An arginine on a loop of the target, a thioredoxin family protein from Nocardioides humi, was the most distinctive residue of this site, met by both CDR1 and CDR3 of the starting nanobody. Beside it lay a helical surface of nonpolar and charged side chains. All structures here were predicted, and every verdict on binding was computed from them rather than measured.

Target sequence: MSRGVRSATDRDFADLVLGAATPVLVCFHRGAPAADELDVLARDLPWLTCVRIDMDRWPRTAASYRVTEAPTLVLFQRGAPVLTLAAGQQPTLVRRTVEALAPRP

Starting nanobody: QVQLQESGGGLVQAGGSLRLSCAASGSISSTDVMTWYRQAPGKQREWVATMFSDGEIYYASSVEGRFTLSRDNAKNTVYLQMNSLKPEDTAVYYCNLYKDGKNYWGQGTQVTVSS

Folding the sequences together gives this model.
């Protein structure tokens, strides 16, 4: 049940993230996404749904969750944001933190 | 600190209606996100509807057209109007408020729809 990284808009964010049965890691980005790291996480952690959203193009969602910087990662569980990781975090710290909060089922 | 109190649940026949309320202890501002979830016994929690900070509202496909989310800012209360209820709508309904970077949950209200 693995999925690649999905691109969301303000219109479909609720269905893709809030309606998801599994934990969702969302990358808020500007311009060209820094999704290479997100692609690796999506491949390696198949129980985790990974989503990106361009916050310049789709600003309502970022505003609703008070995301002001890009890139920002937000982990959602059961529809609630449970962790925010700002830009510049090391990839291994990000992975360990996500695995701790969203472990394999 | 925000406290949420859900109300309006109960027993209703299929085809009937109920209105759930989620009252907040403080002001609900334009930057807040209000969400309803439901959980039936033995099942995973299911997203129902969300009002985003700009007032846009989204519904799960299973309830779209039957449920309506609304807000009364004067009462700091969000409502879920549930029409054309079906037995599969039977669940405990929970509201969630995302405010100032924090999540607040109510204790839930039981909705039971008899056939």
């Amino acid at each position: 049940m693995s999925r690649g990284v999905r691109s969301a808009t303000d219109r479909d964010f609720a269905d893709l993230v809030l309606g998801a049965a599994t934990p969702v890691l969302v990358c808020f980005h500007r311009g060209a996404p820094a999704a290479d790291e997100l692609d690796v996480l999506a491949r390696d952690l198949p129980w985790l749904t990974c989503v990106r959203i361009d916050m310049d193009r789709w600003p309502r969602t970022a505003a609703s969750y008070r995301v002001t910087e890009a890139p920002t990662l937000v982990l959602f569980q059961r529809g609630a944001p449970v962790l925010t990781l700002a830009a510049g975090q090391q990839p291994t710290l990000v992975r360990r933190t996500v695995e701790a909060l969203a472990p394999r089922p | 600190q925000v406290q949420l109190q859900e109300s309006g649940g109960g027993l209703v026949q299929a085809g009937g209606s109920l209105r759930l309320s989620c009252a907040a202890s403080g002001s609900i501002s334009s930057t807040d996100v209000m969400t309803w979830y439901r959980q039936a016994p033995g099942k995973q929690r299911e997203w129902v509807a969300t009002m985003f900070s700009d007032g846009e509202i989204y519904y799960a496909s299973s309830v779209e057209g039957r449920f309506t989310l609304s807000r009364d800012n004067a009462k700091n209360t969000v409502y879920l109007q549930m029409n054309s209820l079906k037995p599969e709508d039977t669940a405990v309904y929970y509201c969630n408020l995302y405010k100032d970077g924090k999540n607040y949950w109510g204790q839930g209200t039981q909705v039971t729809v008899s056939s």

Numbering runs sequentially along each chain, without an antibody scheme. In the starting model, that arginine, Arg66, was held by binder Thr31, Asp32 and Asp100. Binder Phe52 lay against target Phe13, Ala14, Leu18, Arg60 and Tyr65, while binder Asp54 and Tyr58 also engaged Arg60. Each step made one change to the running best, initially this design, and was judged against it.

The Thr31Ser variant, modelled in complex with the target, was seemingly a weaker binder. In CDR1, Thr31 had hydrogen bonded to target Arg66 through both backbone and side chain. Serine keeps the hydroxyl but lacks the methyl group, which may have helped orient it. The variant could not be placed reliably, so its contacts were unknown.

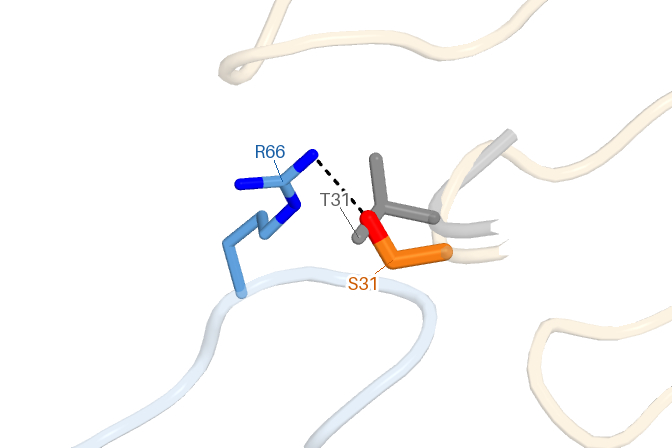
Thr31Ser beside target Arg66, with the old side chain in gray, the new one in orange and the target in blue. Throughout, dashed lines are the polar contacts of just the one model drawn; the description keeps to bonds found in a majority of the models.

If Thr31Asp were made, the next prediction said, binding would probably be compromised. A carboxylate might be expected to pair with target Arg66 in place of threonine's hydrogen bonds, but no trustworthy pose emerged. Opposite charge alone was apparently not enough.

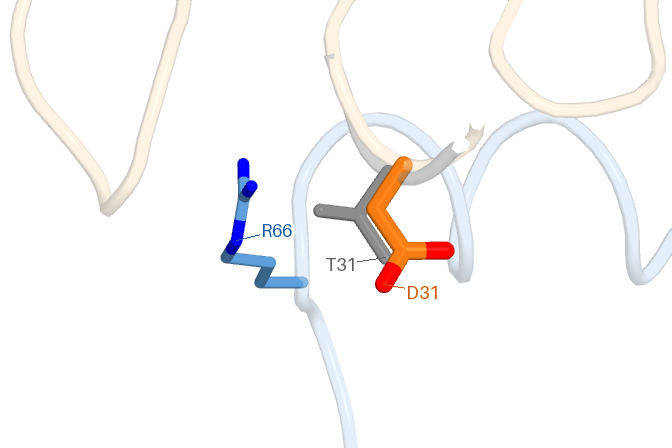
Thr31Asp laid onto the earlier design's pose, beside target Arg66.

The verdict on Tyr58His was this: it was predicted to bind far better. In CDR2, tyrosine had rested against target Arg11 and Ala14 and hydrogen bonded to Arg60. Histidine kept the packing and gave up that bond, while binder Glu56 gained a salt bridge to Arg60 and binder Arg45 a hydrogen bond to the backbone of target Arg78. The smaller ring may have freed Arg60 to take a charged partner. The change was carried forward into the running best.

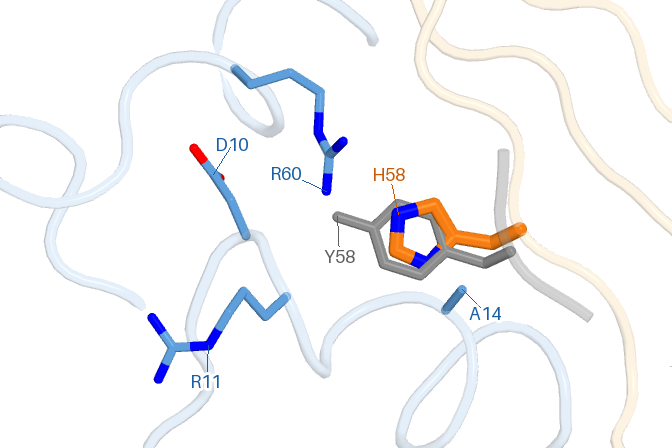
Tyr58His with target Asp10, Arg11, Ala14 and Arg60.

Modelled with the target, the Gly55Glu variant seemed a far weaker binder. This CDR2 glycine had made no lasting contact, and the variant had no dependable pose, so contacts did not explain the loss. Glycine can adopt backbone angles that other residues resist, and the loop may have needed that freedom.

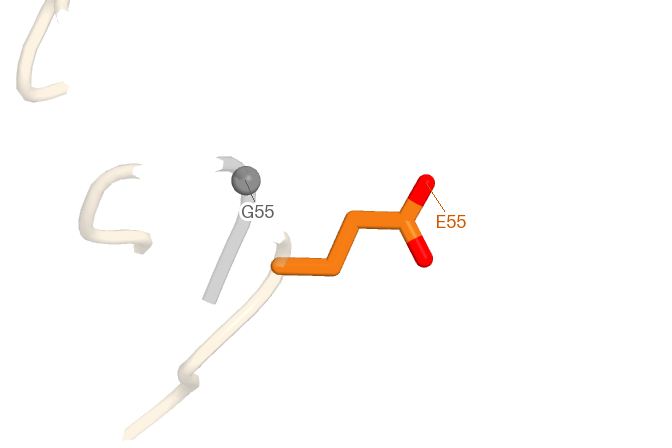
Gly55Glu, with no target residue near enough to be drawn.

With Thr31Asn, binding was expected to be badly compromised. In the running best, Thr31 held target Arg66 through a backbone hydrogen bond, whereas asparagine only grazed it. Binder Arg45 also lost its bond to the backbone of target Gln77 and its packing against Arg78, suggesting that the disturbance reached the framework.

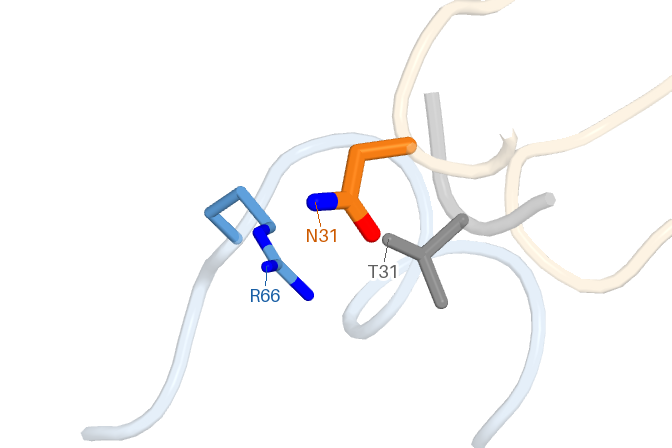
Thr31Asn beside target Arg66.

For Phe52Tyr, the prediction was much worse binding. The CDR2 phenylalanine had nestled among target Phe13, Ala14, Leu18, Arg60 and Tyr65. Tyrosine hydrogen bonded to the Ala14 backbone but packed only against Arg60. Accommodating the hydroxyl probably displaced the ring, trading broad nonpolar contact for a polar bond.

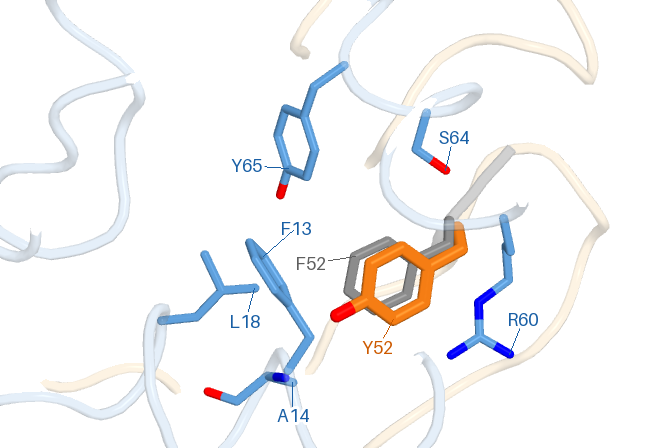
Phe52Tyr among target Phe13, Ala14, Leu18, Arg60, Ser64 and Tyr65.

The Asp54Glu variant appeared a weaker binder in the modelled complex. Asp54, in CDR2, had lain against target Arg60 and formed a salt bridge with it, but glutamate scarcely met that residue. Since the charge was unchanged, the extra methylene probably carried the carboxylate out of position.

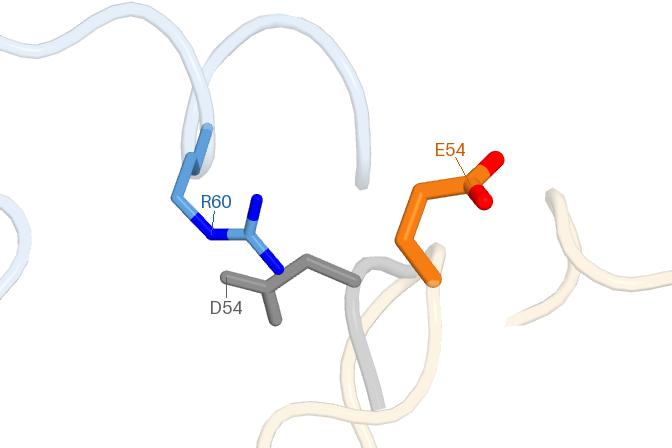
Asp54Glu beside target Arg60.

Were Phe52Gln made, predicted binding would suffer greatly. Glutamine merely brushed target Phe13 and Ser64, where the ring had covered the whole patch, and binder Trp105 lost its contact with target Ala80. A flexible polar amide seemed a poor substitute for a flat hydrophobic face.

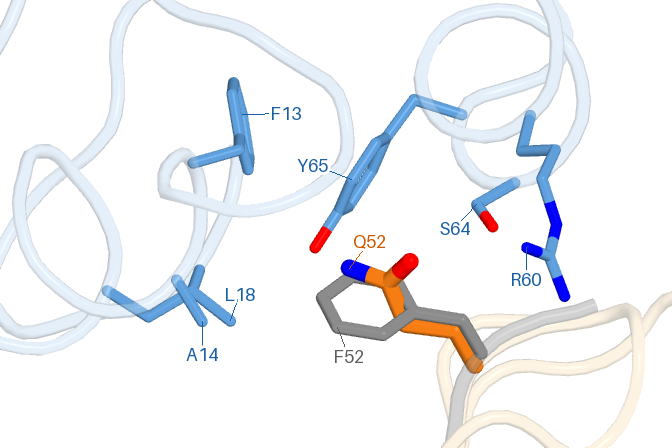
Phe52Gln among target Phe13, Ala14, Leu18, Arg60, Ser64 and Tyr65.

Thr50Lys came out this way: it was computed to bind far worse. Thr50, in CDR2, had sat against target Leu18 in the starting model. No reliable pose was found for the variant, but a long, charged side chain would plausibly be hard to bury beside a leucine.

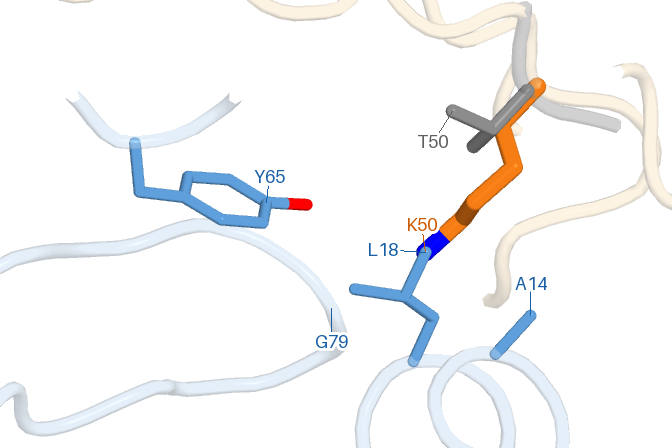
Thr50Lys laid onto the earlier design's pose, with target Ala14, Leu18, Tyr65 and Gly79.

The modelled Asp54Gln variant was seemingly a weaker binder. The salt bridge and packing with target Arg60 gave way to a glancing touch. Glutamine is both neutral and longer than aspartate, and since glutamate had also fallen short, length may have mattered as well as charge.

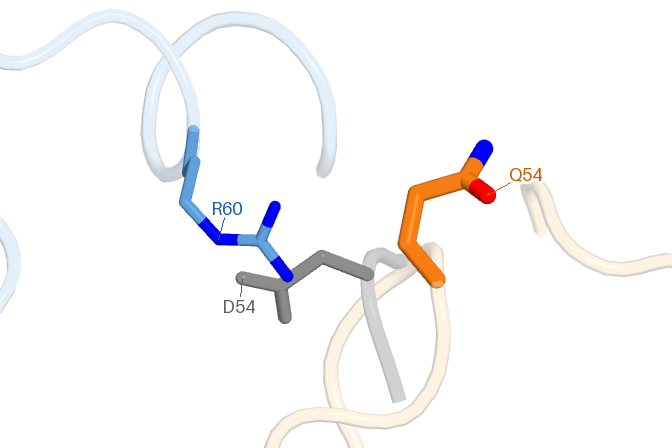
Asp54Gln beside target Arg60.

If Thr31Ile were made, the model indicated, binding would probably be severely impaired. Isoleucine leaned on target Arg66 without the backbone hydrogen bond. Binder Arg45 also lost its bond to target Gln77, and binder Trp105 its packing on target Ala80. Isoleucine branches as threonine does, so branching alone did not appear sufficient.

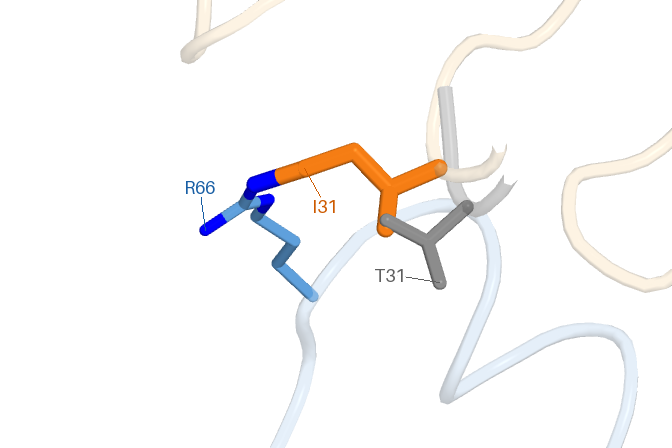
Thr31Ile beside target Arg66.

Thr31Ser returned, now alongside His58, and was predicted to bind worse. Serine hydrogen bonded to target Arg66 through its side chain, but the backbone bond was gone, as was the salt bridge from binder Asp32 to that arginine. Threonine may have helped arrange this stretch of CDR1 so that both neighbours could engage it.

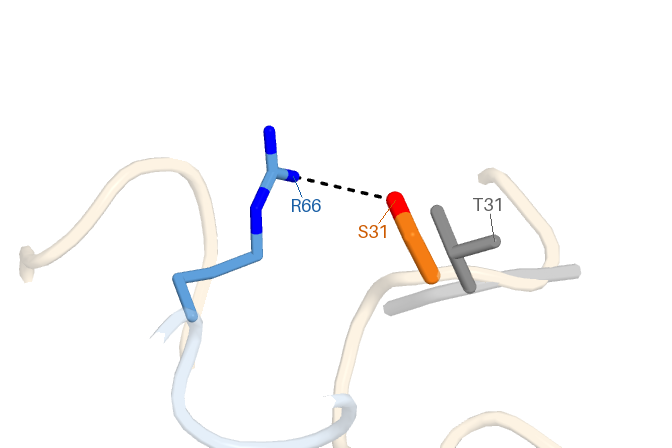
Thr31Ser beside target Arg66.

In its modelled complex, the Asp32Glu variant looked a much weaker binder. Asp32, in CDR1, had formed a salt bridge with target Arg66, while glutamate kept no stable contact. The links from binder Arg45 to target Gln77 and from binder Trp105 to target Ala80 also disappeared. As at position 54, the same charge on a longer arm seemed to miss its partner.

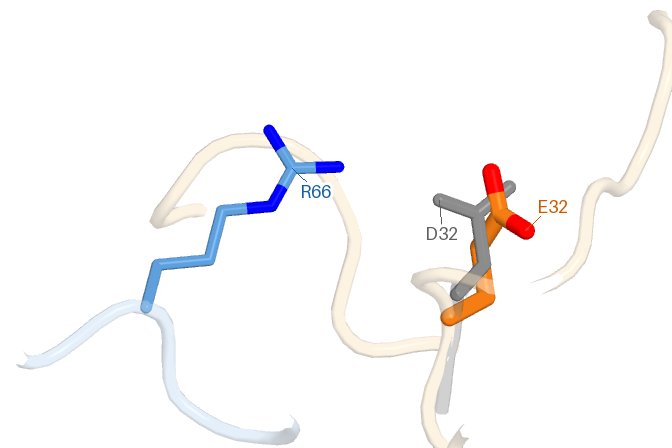
Asp32Glu beside target Arg66.

With Asp32Gln, binding would be heavily compromised, according to the prediction. The salt bridge to target Arg66 vanished, and the neutral amide found no lasting contact in its place. Together with the previous step, this suggested a need for a short acidic side chain.

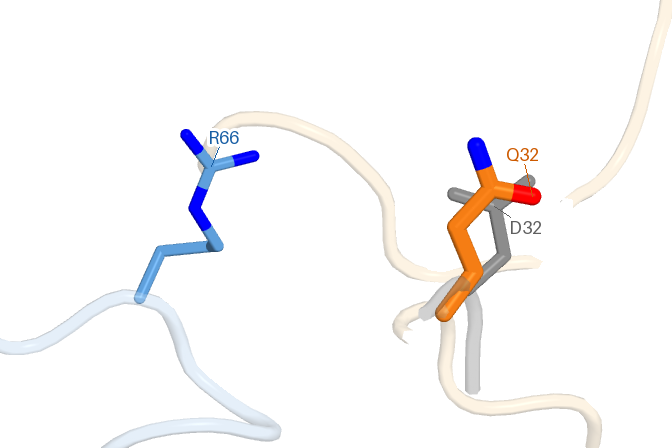
Asp32Gln beside target Arg66.

The outcome for Asp54Arg was far worse predicted binding. Where aspartate had paired with target Arg60, arginine made no persistent contact. Repulsion between like charges could explain why this loss was larger than those with glutamate or glutamine.

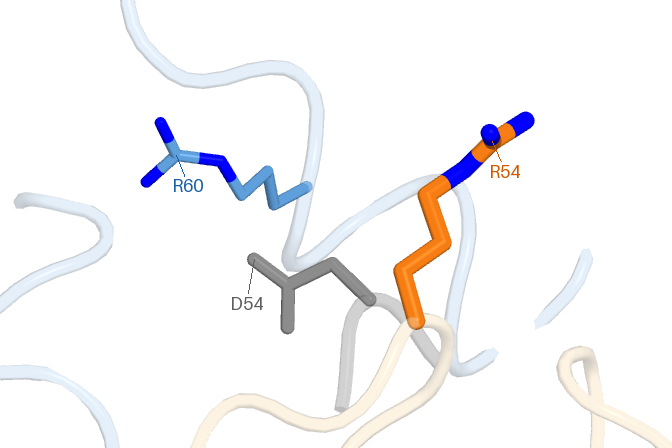
Asp54Arg beside target Arg60.

The Tyr98Arg variant, as modelled, was seemingly a far weaker binder. In CDR3, Tyr98 had packed against target Tyr65 and Pro81, whose rings suit an aromatic partner. The variant's placement was uncertain, so it could only be inferred that a flexible cation fitted that surface poorly.

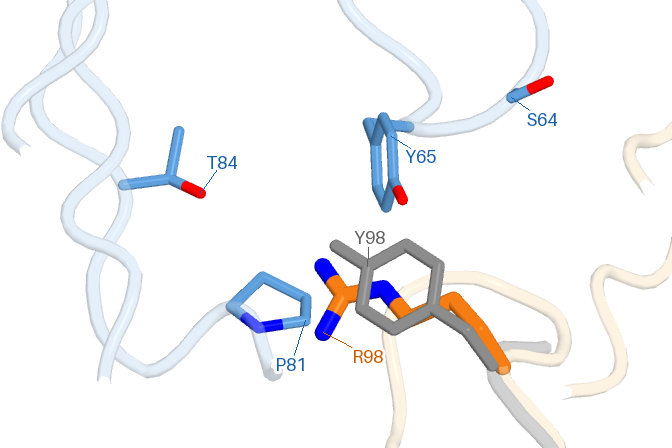
Tyr98Arg laid onto the earlier design's pose, with target Ser64, Tyr65, Pro81 and Thr84.

If His58Gln were made, predicted binding would probably stay about the same. Histidine had rested on target Arg11 and Ala14. Glutamine kept the Ala14 contact and exchanged the other for a hydrogen bond to the backbone of target Asp10. A ring thus seemed unnecessary here, although the running best kept histidine.

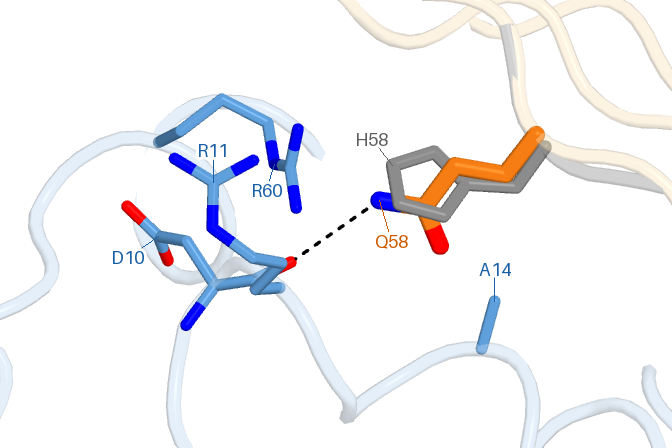
His58Gln with target Asp10, Arg11, Ala14 and Arg60.

The verdict on Val33Pro was that it was predicted to bind better. Both residues at this CDR1 position packed against target Ser64, so the contacts did not account for the gain. Proline restricts the backbone and may have steadied the loop that carries Thr31 and Asp32. The change joined His58 in the running best.

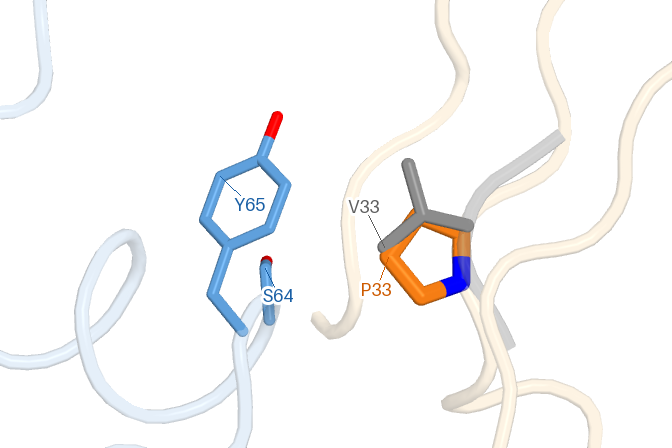
Val33Pro with target Ser64 and Tyr65.

The Phe52Tyr variant, modelled this time with Pro33 present, was seemingly a weaker binder. Tyrosine lay against target Ser64 and left the patch that phenylalanine had covered. Binder Glu56 gained packing against target Arg60, which apparently did not compensate. In both backgrounds, the added hydroxyl seemed to unseat the ring.

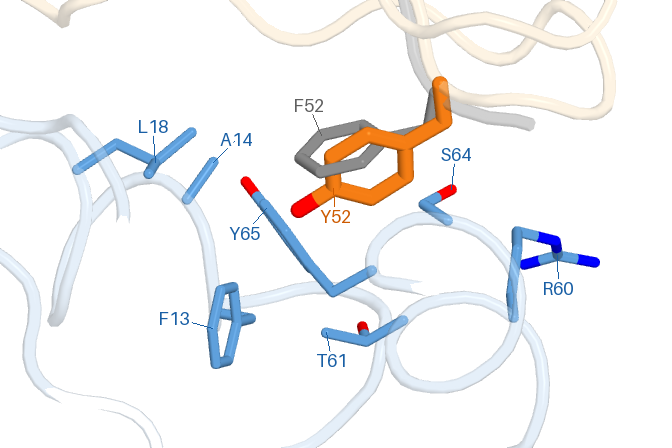
Phe52Tyr among target Phe13, Ala14, Leu18, Arg60, Thr61, Ser64 and Tyr65.

The best design overall carried Tyr58His and Val33Pro. Its interface was modelled with confidence, and it was predicted to bind far better than the starting nanobody.

Final sequence: QVQLQESGGGLVQAGGSLRLSCAASGSISSTDPMTWYRQAPGKQREWVATMFSDGEIHYASSVEGRFTLSRDNAKNTVYLQMNSLKPEDTAVYYCNLYKDGKNYWGQGTQVTVSS

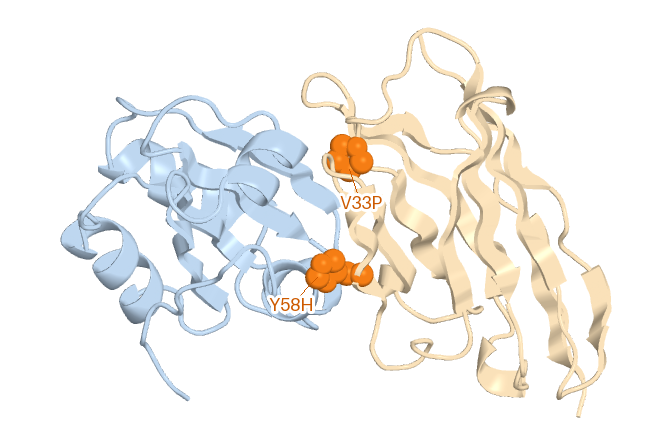
The whole final complex, with the target in pale blue, the binder in pale orange and the side chains changed by Val33Pro and Tyr58His as orange spheres.

Against this target, the predictions favored aromatic packing flanked by short, precisely placed polar groups. Binder position 52 was best served by phenylalanine, on the patch around target Phe13, Leu18 and Tyr65, and position 98 by tyrosine rather than arginine. Target Arg66 was best met by binder Thr31 and Asp32, with proline following at 33. Target Arg60 paired with binder Asp54 and Glu56, and nearby position 58 did well with a polar residue smaller than tyrosine, either histidine or glutamine. Binder Tyr37, Gln44, Arg45, Trp47, Ser53, Asn103 and Trp105 also made contacts in the final model, but were never varied.

The predictions argued against lengthening or neutralizing either aspartate, replacing Thr31 or Gly55 with the residues tried, adding polarity at 52, and placing positive charge at 50, 54 or 98. Around the target's Arg60 and Arg66, they favored an acidic side chain only where its position and reach also fitted.